Researcher: The target is the FeS cluster biogenesis domain-containing protein from Bacillaceae.

Target sequence: MKVHFTELAKDQLDSYYNEHQQQAGLQLLYDTDGCGCSVDGVFILTIQDEQEHVDMELSSNYRPVGIESRHAVFLDEEMTVDFLPKYQTFMLKSDQQIINPRMRFVSRRENDGEET

Starting binder: PPYSALSKREIRIVNRDARKIVRWLKEGTYVETAILSAIYAVEMPIRKGNPLLALYVIDRLREGLQ

Predicted complex (target, then binder):
């Protein structure tokens, strides 16, 4: 299972990593609390936290990317993380579908707020 | 059991996810992940108060493995 980061996505994340001197890997976190439905969650991009249950590493052309393996069914075998400058958000997609057309980047280590 | 209470969206999502899990199991690719995903796909609807959807997941997995 594989994630490709576009050059725009890497550039955007490098700005965060350099500004905060971050060294932890990334995580695709499946969030079901925001939708209220029982079949559908939303992936967010975040920094790996020691308290998160990351037990599966995805192949990446950038930084290490982890998930909870039980959420793998909601992903595809080959994916792309892109950054959309117009919306200042990320996108998670595959050749089969757009998994999240406006994926948030959220850091839990620096503050509880949103970050791009 | 009648699944008419499930929405068209719920049916499509479960059909897609169950086919993926069945494919992984039959190919022998990501077998442990497939098992963990199947457990989660049943458990989550129950925890959200939708046991009929959980039964539908089980039904689709059973049919795909036969």
């Amino acid at each position: 299972m594989k994630v490709h980061f576009t050059e725009l996505a890497k550039d955007q994340l490098d700005s965060y990593y350099n500004e905060h001197q971050q060294q932890a890997g990334l995580q695709l976190l499946y969030d079901t609390d925001g939708c209220g439905c029982s079949v559908d969650g939303v992936f967010i991009l975040t920094i790996q936290d020691e308290q998160e249950h990351v037990d599966m590493e995805l192949s990446s052309n950038y930084r290490p990317v982890g998930i909870e393996s039980r959420h793998a069914v909601f992903l595809d075998e080959e994916m792309t993380v892109d950054f959309l400058p117009k919306y200042q958000t990320f996108m998670l997609k595959s050749d089969q579908q757009i998994i999240n057309p406006r994926m948030r980047f959220v850091s839990r280590r620096e503050n509880d707020g949103e970050e791009t | 059991p009648p699944y008419s209470a499930l929405s068209k969206r719920e049916i499509r999502i479960v059909n897609r996810d169950a086919r993926k899990i069945v494919r992984w199991l039959k190919e022998g690719t990501y077998v442990e992940t497939a098992i963990l995903s199947a457990i989660y796909a049943v458990e989550m609807p129950i925890r959200k108060g939708n046991p009929l959807l959980a039964l539908y997941v089980i039904d689709r997995l059973r049919e795909g493995l036969q």

Modeller: All structures and outcomes here are predicted by a model, and real binding may differ.

Researcher: The binder's loop residue Tyr30 hydrogen-bonds to the backbone of target Met1 and packs against Met56 and Glu77. Its Thr33, in helix 2, grazes target Met56, Ser69 and Ala72. Would you expect Y30I with T33D to loosen the binder's hold?

Modeller: Yes, the predicted hold loosens greatly, so the starting binder remains the working design. The model finds no reliable placement for this variant. Losing the ring or putting a charge near the interface could be responsible, but the pair can't be separated.

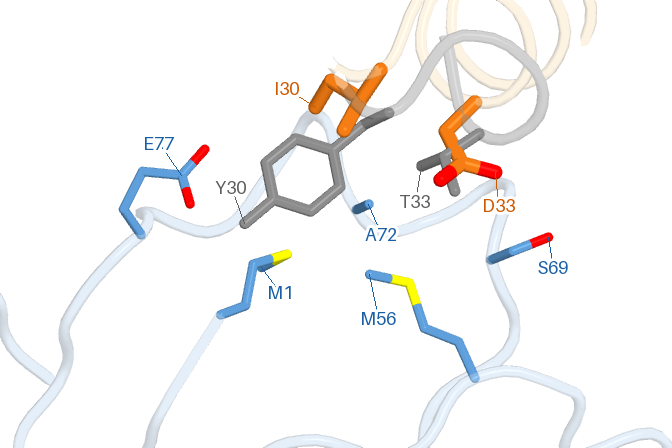
Y30I and T33D near target Met1, Met56, Ser69, Ala72 and Glu77, with old side chains gray, new ones orange and target residues blue. Throughout, dashed lines are the polar contacts of just the one model drawn; the description keeps to bonds found in a majority of the models.

Researcher: Asp17, in the binder's helix 1, lies against target Val73 and Phe74. If we introduced D17L, should we expect an improvement?

Modeller: Yes, improvement is expected, and D17L enters the working design. Leucine packs on Phe74, while binder Arg16 gains a salt bridge to target Asp76. Covering a charged group with nonpolar surface costs it its water, so leucine probably suits this patch better.

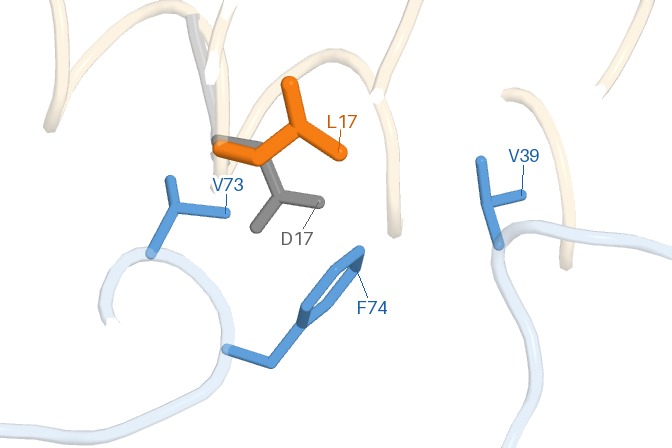
D17L beside target Val39, Val73 and Phe74.

Researcher: Binder Pro45, in helix 2, just brushes target Ser38 and Val39. Would P45S make it bind any differently?

Modeller: Yes, more strongly in the prediction, and we keep it. Serine hydrogen-bonds to target Ser38, and binder Leu17 now reaches Val39. Replacing proline also restores a backbone NH, which may help the helix.

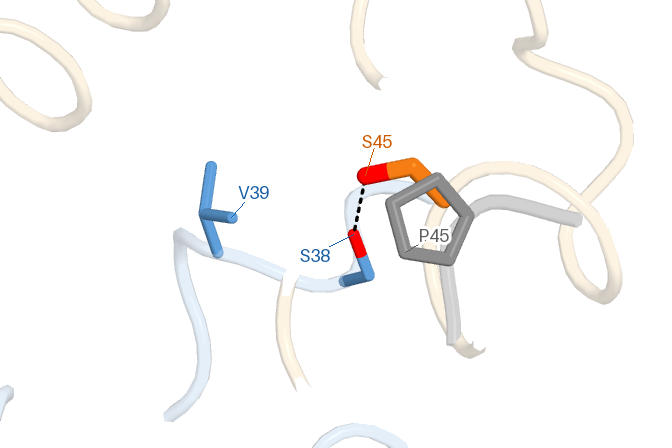
P45S beside target Ser38 and Val39.

Researcher: Binder Tyr40, in helix 2, rests against the target's Tyr30, Arg70, His71 and Phe74. What is the net effect of Y40L?

Modeller: A large predicted loss in binding, so tyrosine stays. Of those partners, leucine keeps only Arg70, and binder Leu17 loses target Val39. A broad, flat ring seems to span this largely aromatic site in a way leucine cannot.

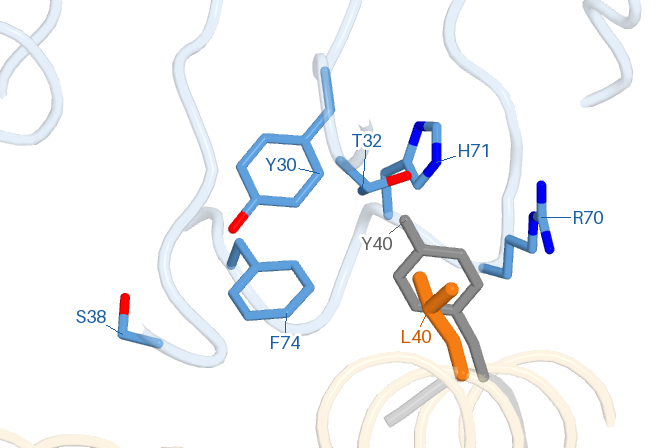
Y40L among target Tyr30, Thr32, Ser38, Arg70, His71 and Phe74.

Researcher: Binder Arg16, in helix 1, forms a salt bridge with target Asp76, hydrogen-bonds to Gln96 and lies against Gln97. What's R16Q likely to do to binding?

Modeller: Likely nothing, and the working design stands. Glutamine makes no lasting contact with the target. Arginine's polar interactions may be worth little because water competes for the same partners.

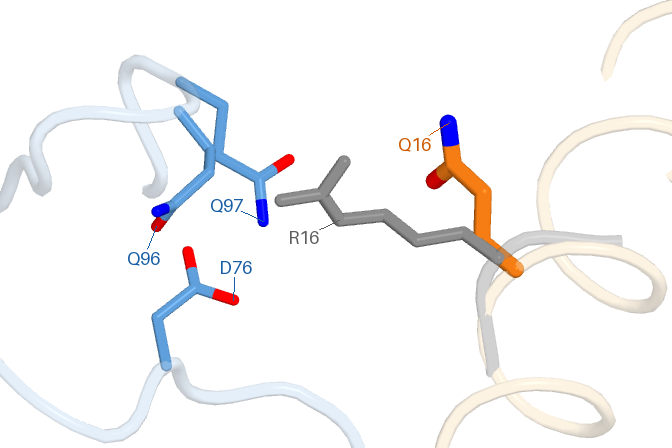
R16Q near target Asp76, Gln96 and Gln97.

Researcher: Binder Met44, in helix 2, leans on target Ser38. Would you expect M44R to loosen the hold?

Modeller: Yes, it is predicted to loosen, so we keep methionine. Arginine touches target Thr32 as well as Ser38, but binder Lys48 loses its hydrogen bond to the Thr32 backbone, and Leu17 loses target Val39. The longer, charged side chain may disturb its neighbours' fit.

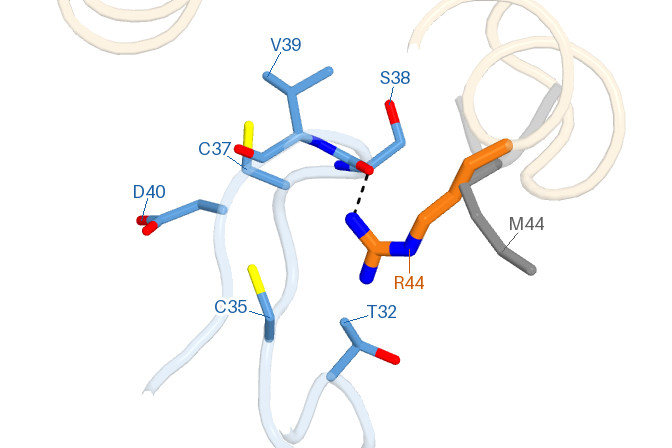
M44R near target Thr32, Cys35, Cys37, Ser38, Val39 and Asp40.

Researcher: Binder Leu36, also in helix 2, packs against target Arg70. If we introduced L36I, should we expect an improvement?

Modeller: No, expect no meaningful change, and leucine stays. Isoleucine meets Arg70 too, suggesting that either shape can cover the nonpolar stretch of that side chain.

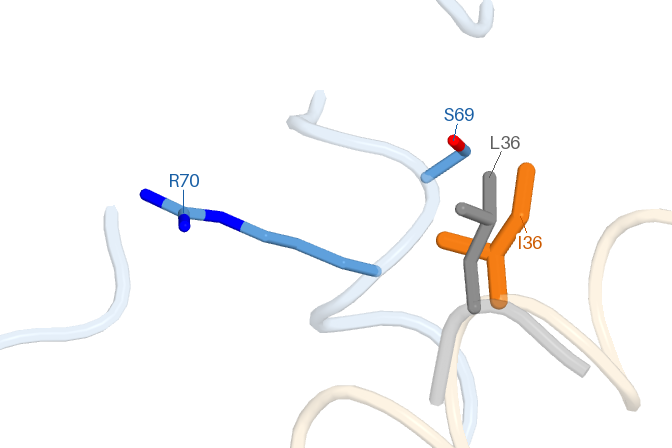
L36I beside target Ser69 and Arg70.

Researcher: Back to binder Arg16 and its contacts with target Asp76, Gln96 and Gln97. Would R16I make the design bind any differently?

Modeller: No, essentially no differently in the prediction, and it isn't adopted. Isoleucine finds no stable partner, while target Glu77 trades binder Arg23 and Trp24 for binder Tyr30. With polar and nonpolar replacements both tolerated, position 16 appears to contribute little.

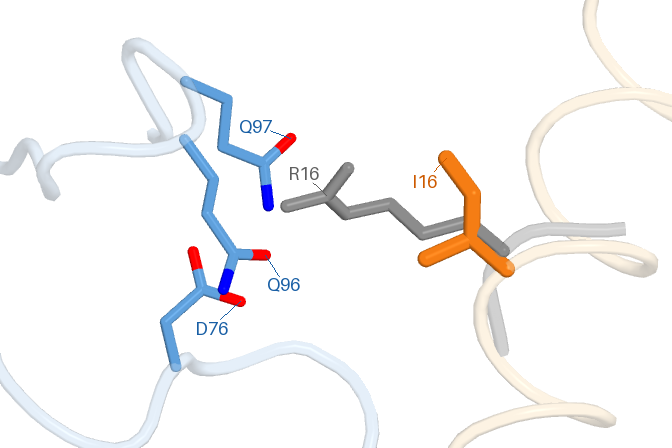
R16I near target Asp76, Gln96 and Gln97.

Researcher: The working design still has Tyr40 against the target's Tyr30, Arg70, His71 and Phe74. What is the net effect of Y40K?

Modeller: A large net loss is predicted, and we discard it. No trustworthy bound arrangement emerges. Lysine lacks the ring's packing surface, and its positive charge is probably unwelcome beside target Arg70.

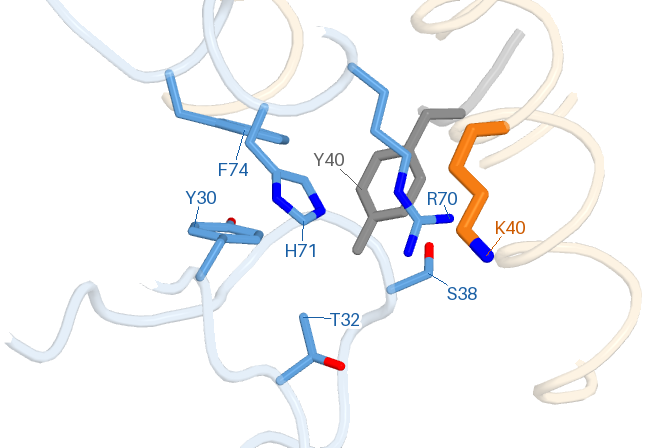
Y40K among target Tyr30, Thr32, Ser38, Arg70, His71 and Phe74.

Researcher: Binder Ser37, in helix 2, hydrogen-bonds to the backbone of target Arg70 and touches Val73. What's S37K likely to do?

Modeller: Likely diminish binding sharply, so serine stays. The model cannot dock this variant with confidence. Serine reaches the target's backbone with a very short side chain, which suggests there is too little room for lysine.

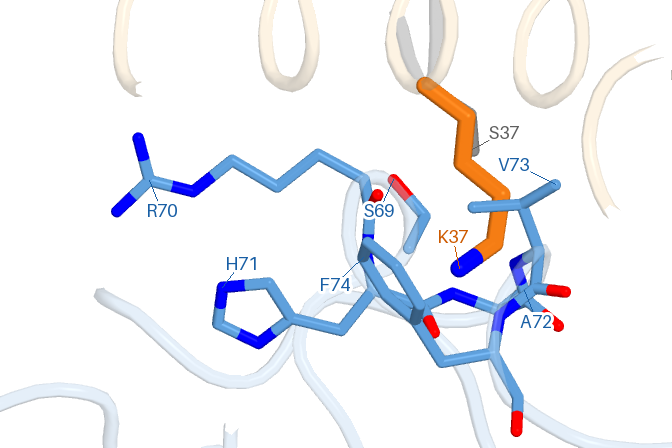
S37K laid onto the earlier design's pose, near target Ser69, Arg70, His71, Ala72, Val73 and Phe74.

Researcher: Binder Glu32, in helix 2, has no consistent target contact, while Tyr40 sits against target Tyr30, Arg70, His71 and Phe74. Would you expect E32R with Y40F to loosen the hold?

Modeller: No, the predicted hold tightens, and both changes go forward. Arginine forms a salt bridge with target Asp55 and a hydrogen bond with Ser69. Phenylalanine keeps all of tyrosine's partners, so the hydroxyl looks dispensable. Since the changes arrive together, neither can take the credit alone.

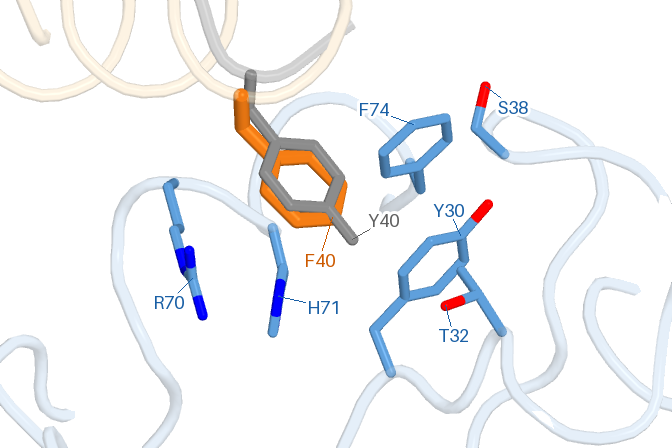
Y40F among target Tyr30, Thr32, Ser38, Arg70, His71 and Phe74.

Researcher: Now binder Phe40 contacts the target's Tyr30, Arg70, His71 and Phe74. If we introduced F40K, should we expect an improvement?

Modeller: No, expect a steep decline, and phenylalanine stays. Lysine again leaves the complex without a dependable structure. Taken with the leucine result, this points to a need for an aromatic ring.

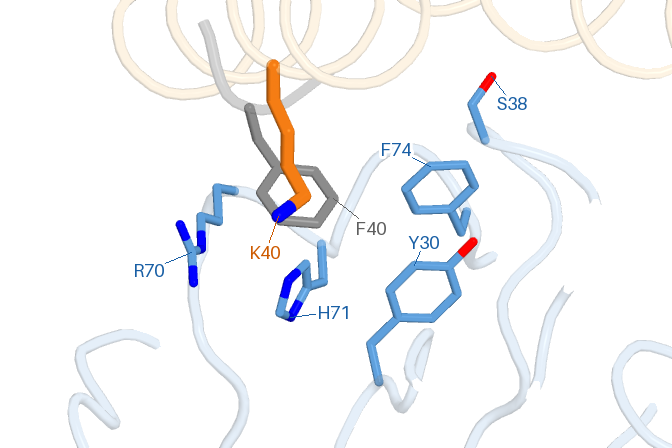
F40K among target Tyr30, Ser38, Arg70, His71 and Phe74.

Researcher: The binder's loop Tyr30 packs against target Met56 and Glu77, hydrogen-bonding to Glu77 and the Met1 backbone. Would Y30L make it bind any differently?

Modeller: No, predicted binding is about the same, and we retain tyrosine. Leucine merely grazes Met56, so those contacts seem optional. That casts suspicion on T33D in the first design, although leucine's tolerance doesn't prove isoleucine harmless.

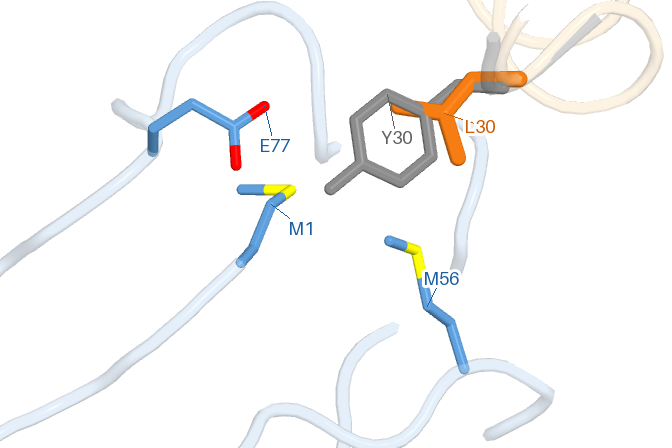
Y30L near target Met1, Met56 and Glu77.

Researcher: Binder Ala41, in helix 2, makes no persistent contact with the target. What is the net effect of A41I?

Modeller: A predicted net gain in binding, and it joins the working design. Isoleucine reaches target Phe74, and binder Lys48 shifts its packing from target Ser38 to Gly36. The larger side chain probably fills space that alanine leaves beside the hydrophobic patch.

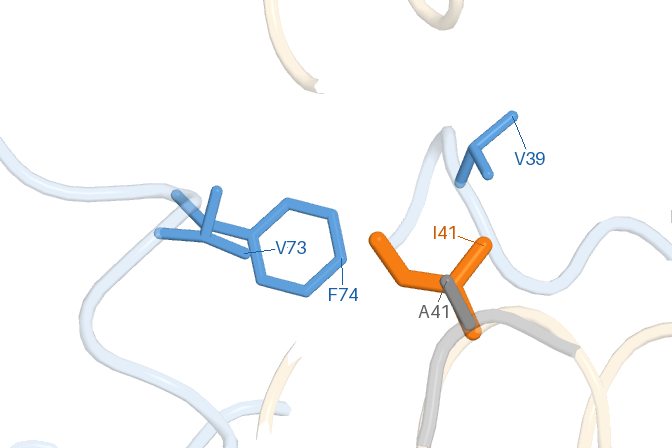
A41I beside target Val39, Val73 and Phe74.

Researcher: Binder Lys20, in helix 1, hydrogen-bonds to the backbones of target Val73 and Leu75, packs on Val73 and forms a salt bridge with Asp76. What's K20P likely to do?

Modeller: Likely diminish binding, so lysine stays. Proline only skims Val73, and binder Ile41 slips from target Phe74 to Val73. The lost polar contacts may matter, but proline can also distort the helix.

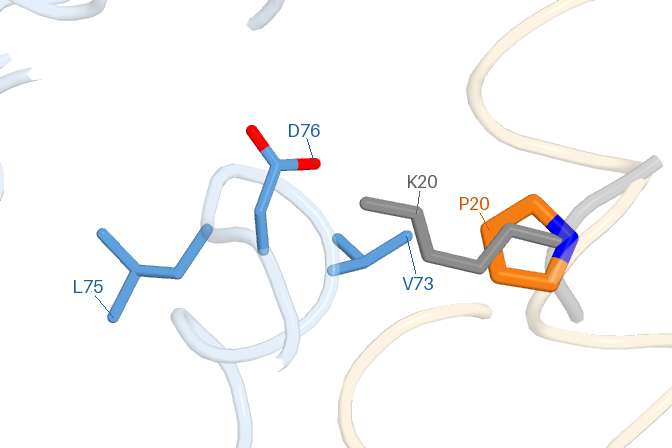
K20P near target Val73, Leu75 and Asp76.

Researcher: Binder Arg32 has its salt bridge to target Asp55 and hydrogen bond to Ser69. Would you expect R32N to loosen the hold?

Modeller: No, the predicted hold is essentially unchanged, and we keep arginine. Asparagine has no regular partner on the target, so those bonds seem to add little. The earlier gain might come from removing glutamate near Asp55, from Y40F, or from both.

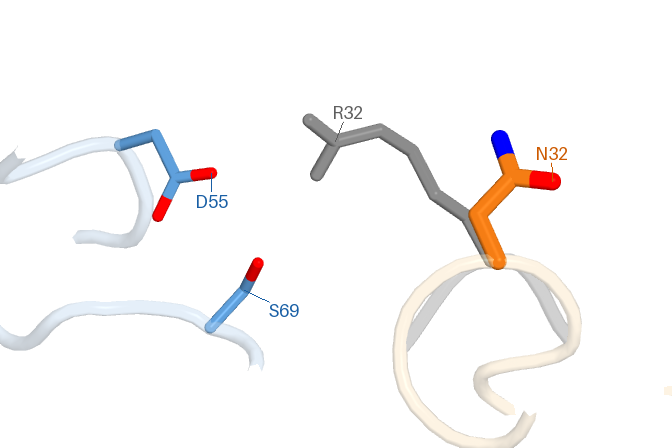
R32N near target Asp55 and Ser69.

Researcher: Binder Leu36 still lies against target Arg70. If we introduced L36V, should we expect an improvement?

Modeller: No, expect no real change, and the working design stands. Valine touches both Ser69 and Arg70. As with isoleucine, the exact nonpolar shape seems unimportant.

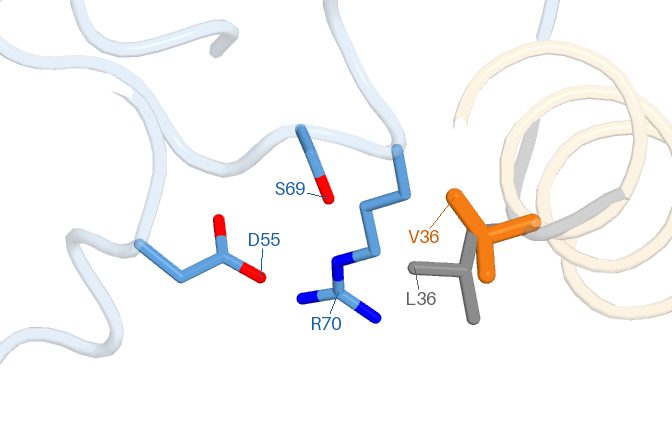
L36V near target Asp55, Ser69 and Arg70.

Researcher: In the binder's helix 1, Arg16 now only brushes target Gln97, and Ile21 packs against Val73. Would R16K with I21V make it bind any differently?

Modeller: No, essentially no differently in the prediction, and neither is adopted. Lysine hydrogen-bonds to Gln97, valine keeps only a light touch on Val73, and binder Ile41 loses target Phe74. Small effects might cancel, but the contacts don't settle why the outcome is level.

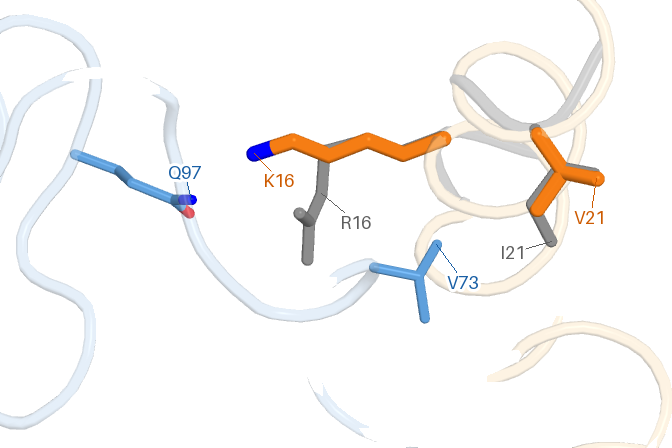
R16K and I21V near target Val73 and Gln97.

Researcher: Which design is best overall?

Modeller: The working design carrying D17L, E32R, Y40F, A41I and P45S. It is predicted to bind far better than the starting binder, with a confidently modelled interface.

Final binder: PPYSALSKREIRIVNRLARKIVRWLKEGTYVRTAILSAIFIVEMSIRKGNPLLALYVIDRLREGLQ

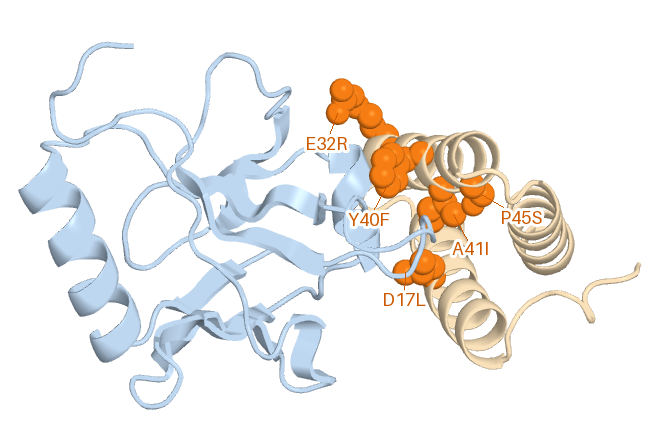
The whole final complex, with the target pale blue, the binder pale orange and side chains that differ from the start as orange spheres.

Researcher: What does this target want from a binder?

Modeller: The predictions favor nonpolar cover for the target's Val39, Val73 and Phe74, with leucine at binder position 17 and isoleucine at 41. Binder position 40 calls for an aromatic ring against target Tyr30, Arg70, His71 and Phe74.

Around that core, they favor small serines at binder positions 37 and 45, bonding to the target's Arg70 backbone and Ser38 respectively. Binder Lys20 ties into target Val73, Leu75 and Asp76, and methionine is preferred to arginine at binder position 44. Binder positions 16, 30, 32 and 36 are more forgiving, even where they make attractive-looking bonds.

On the binder, the predictions argue against aspartate at 17, proline at 20 or 45, and Y30I combined with T33D. Above all, they disfavor a long charged side chain at 37 and losing the ring at 40.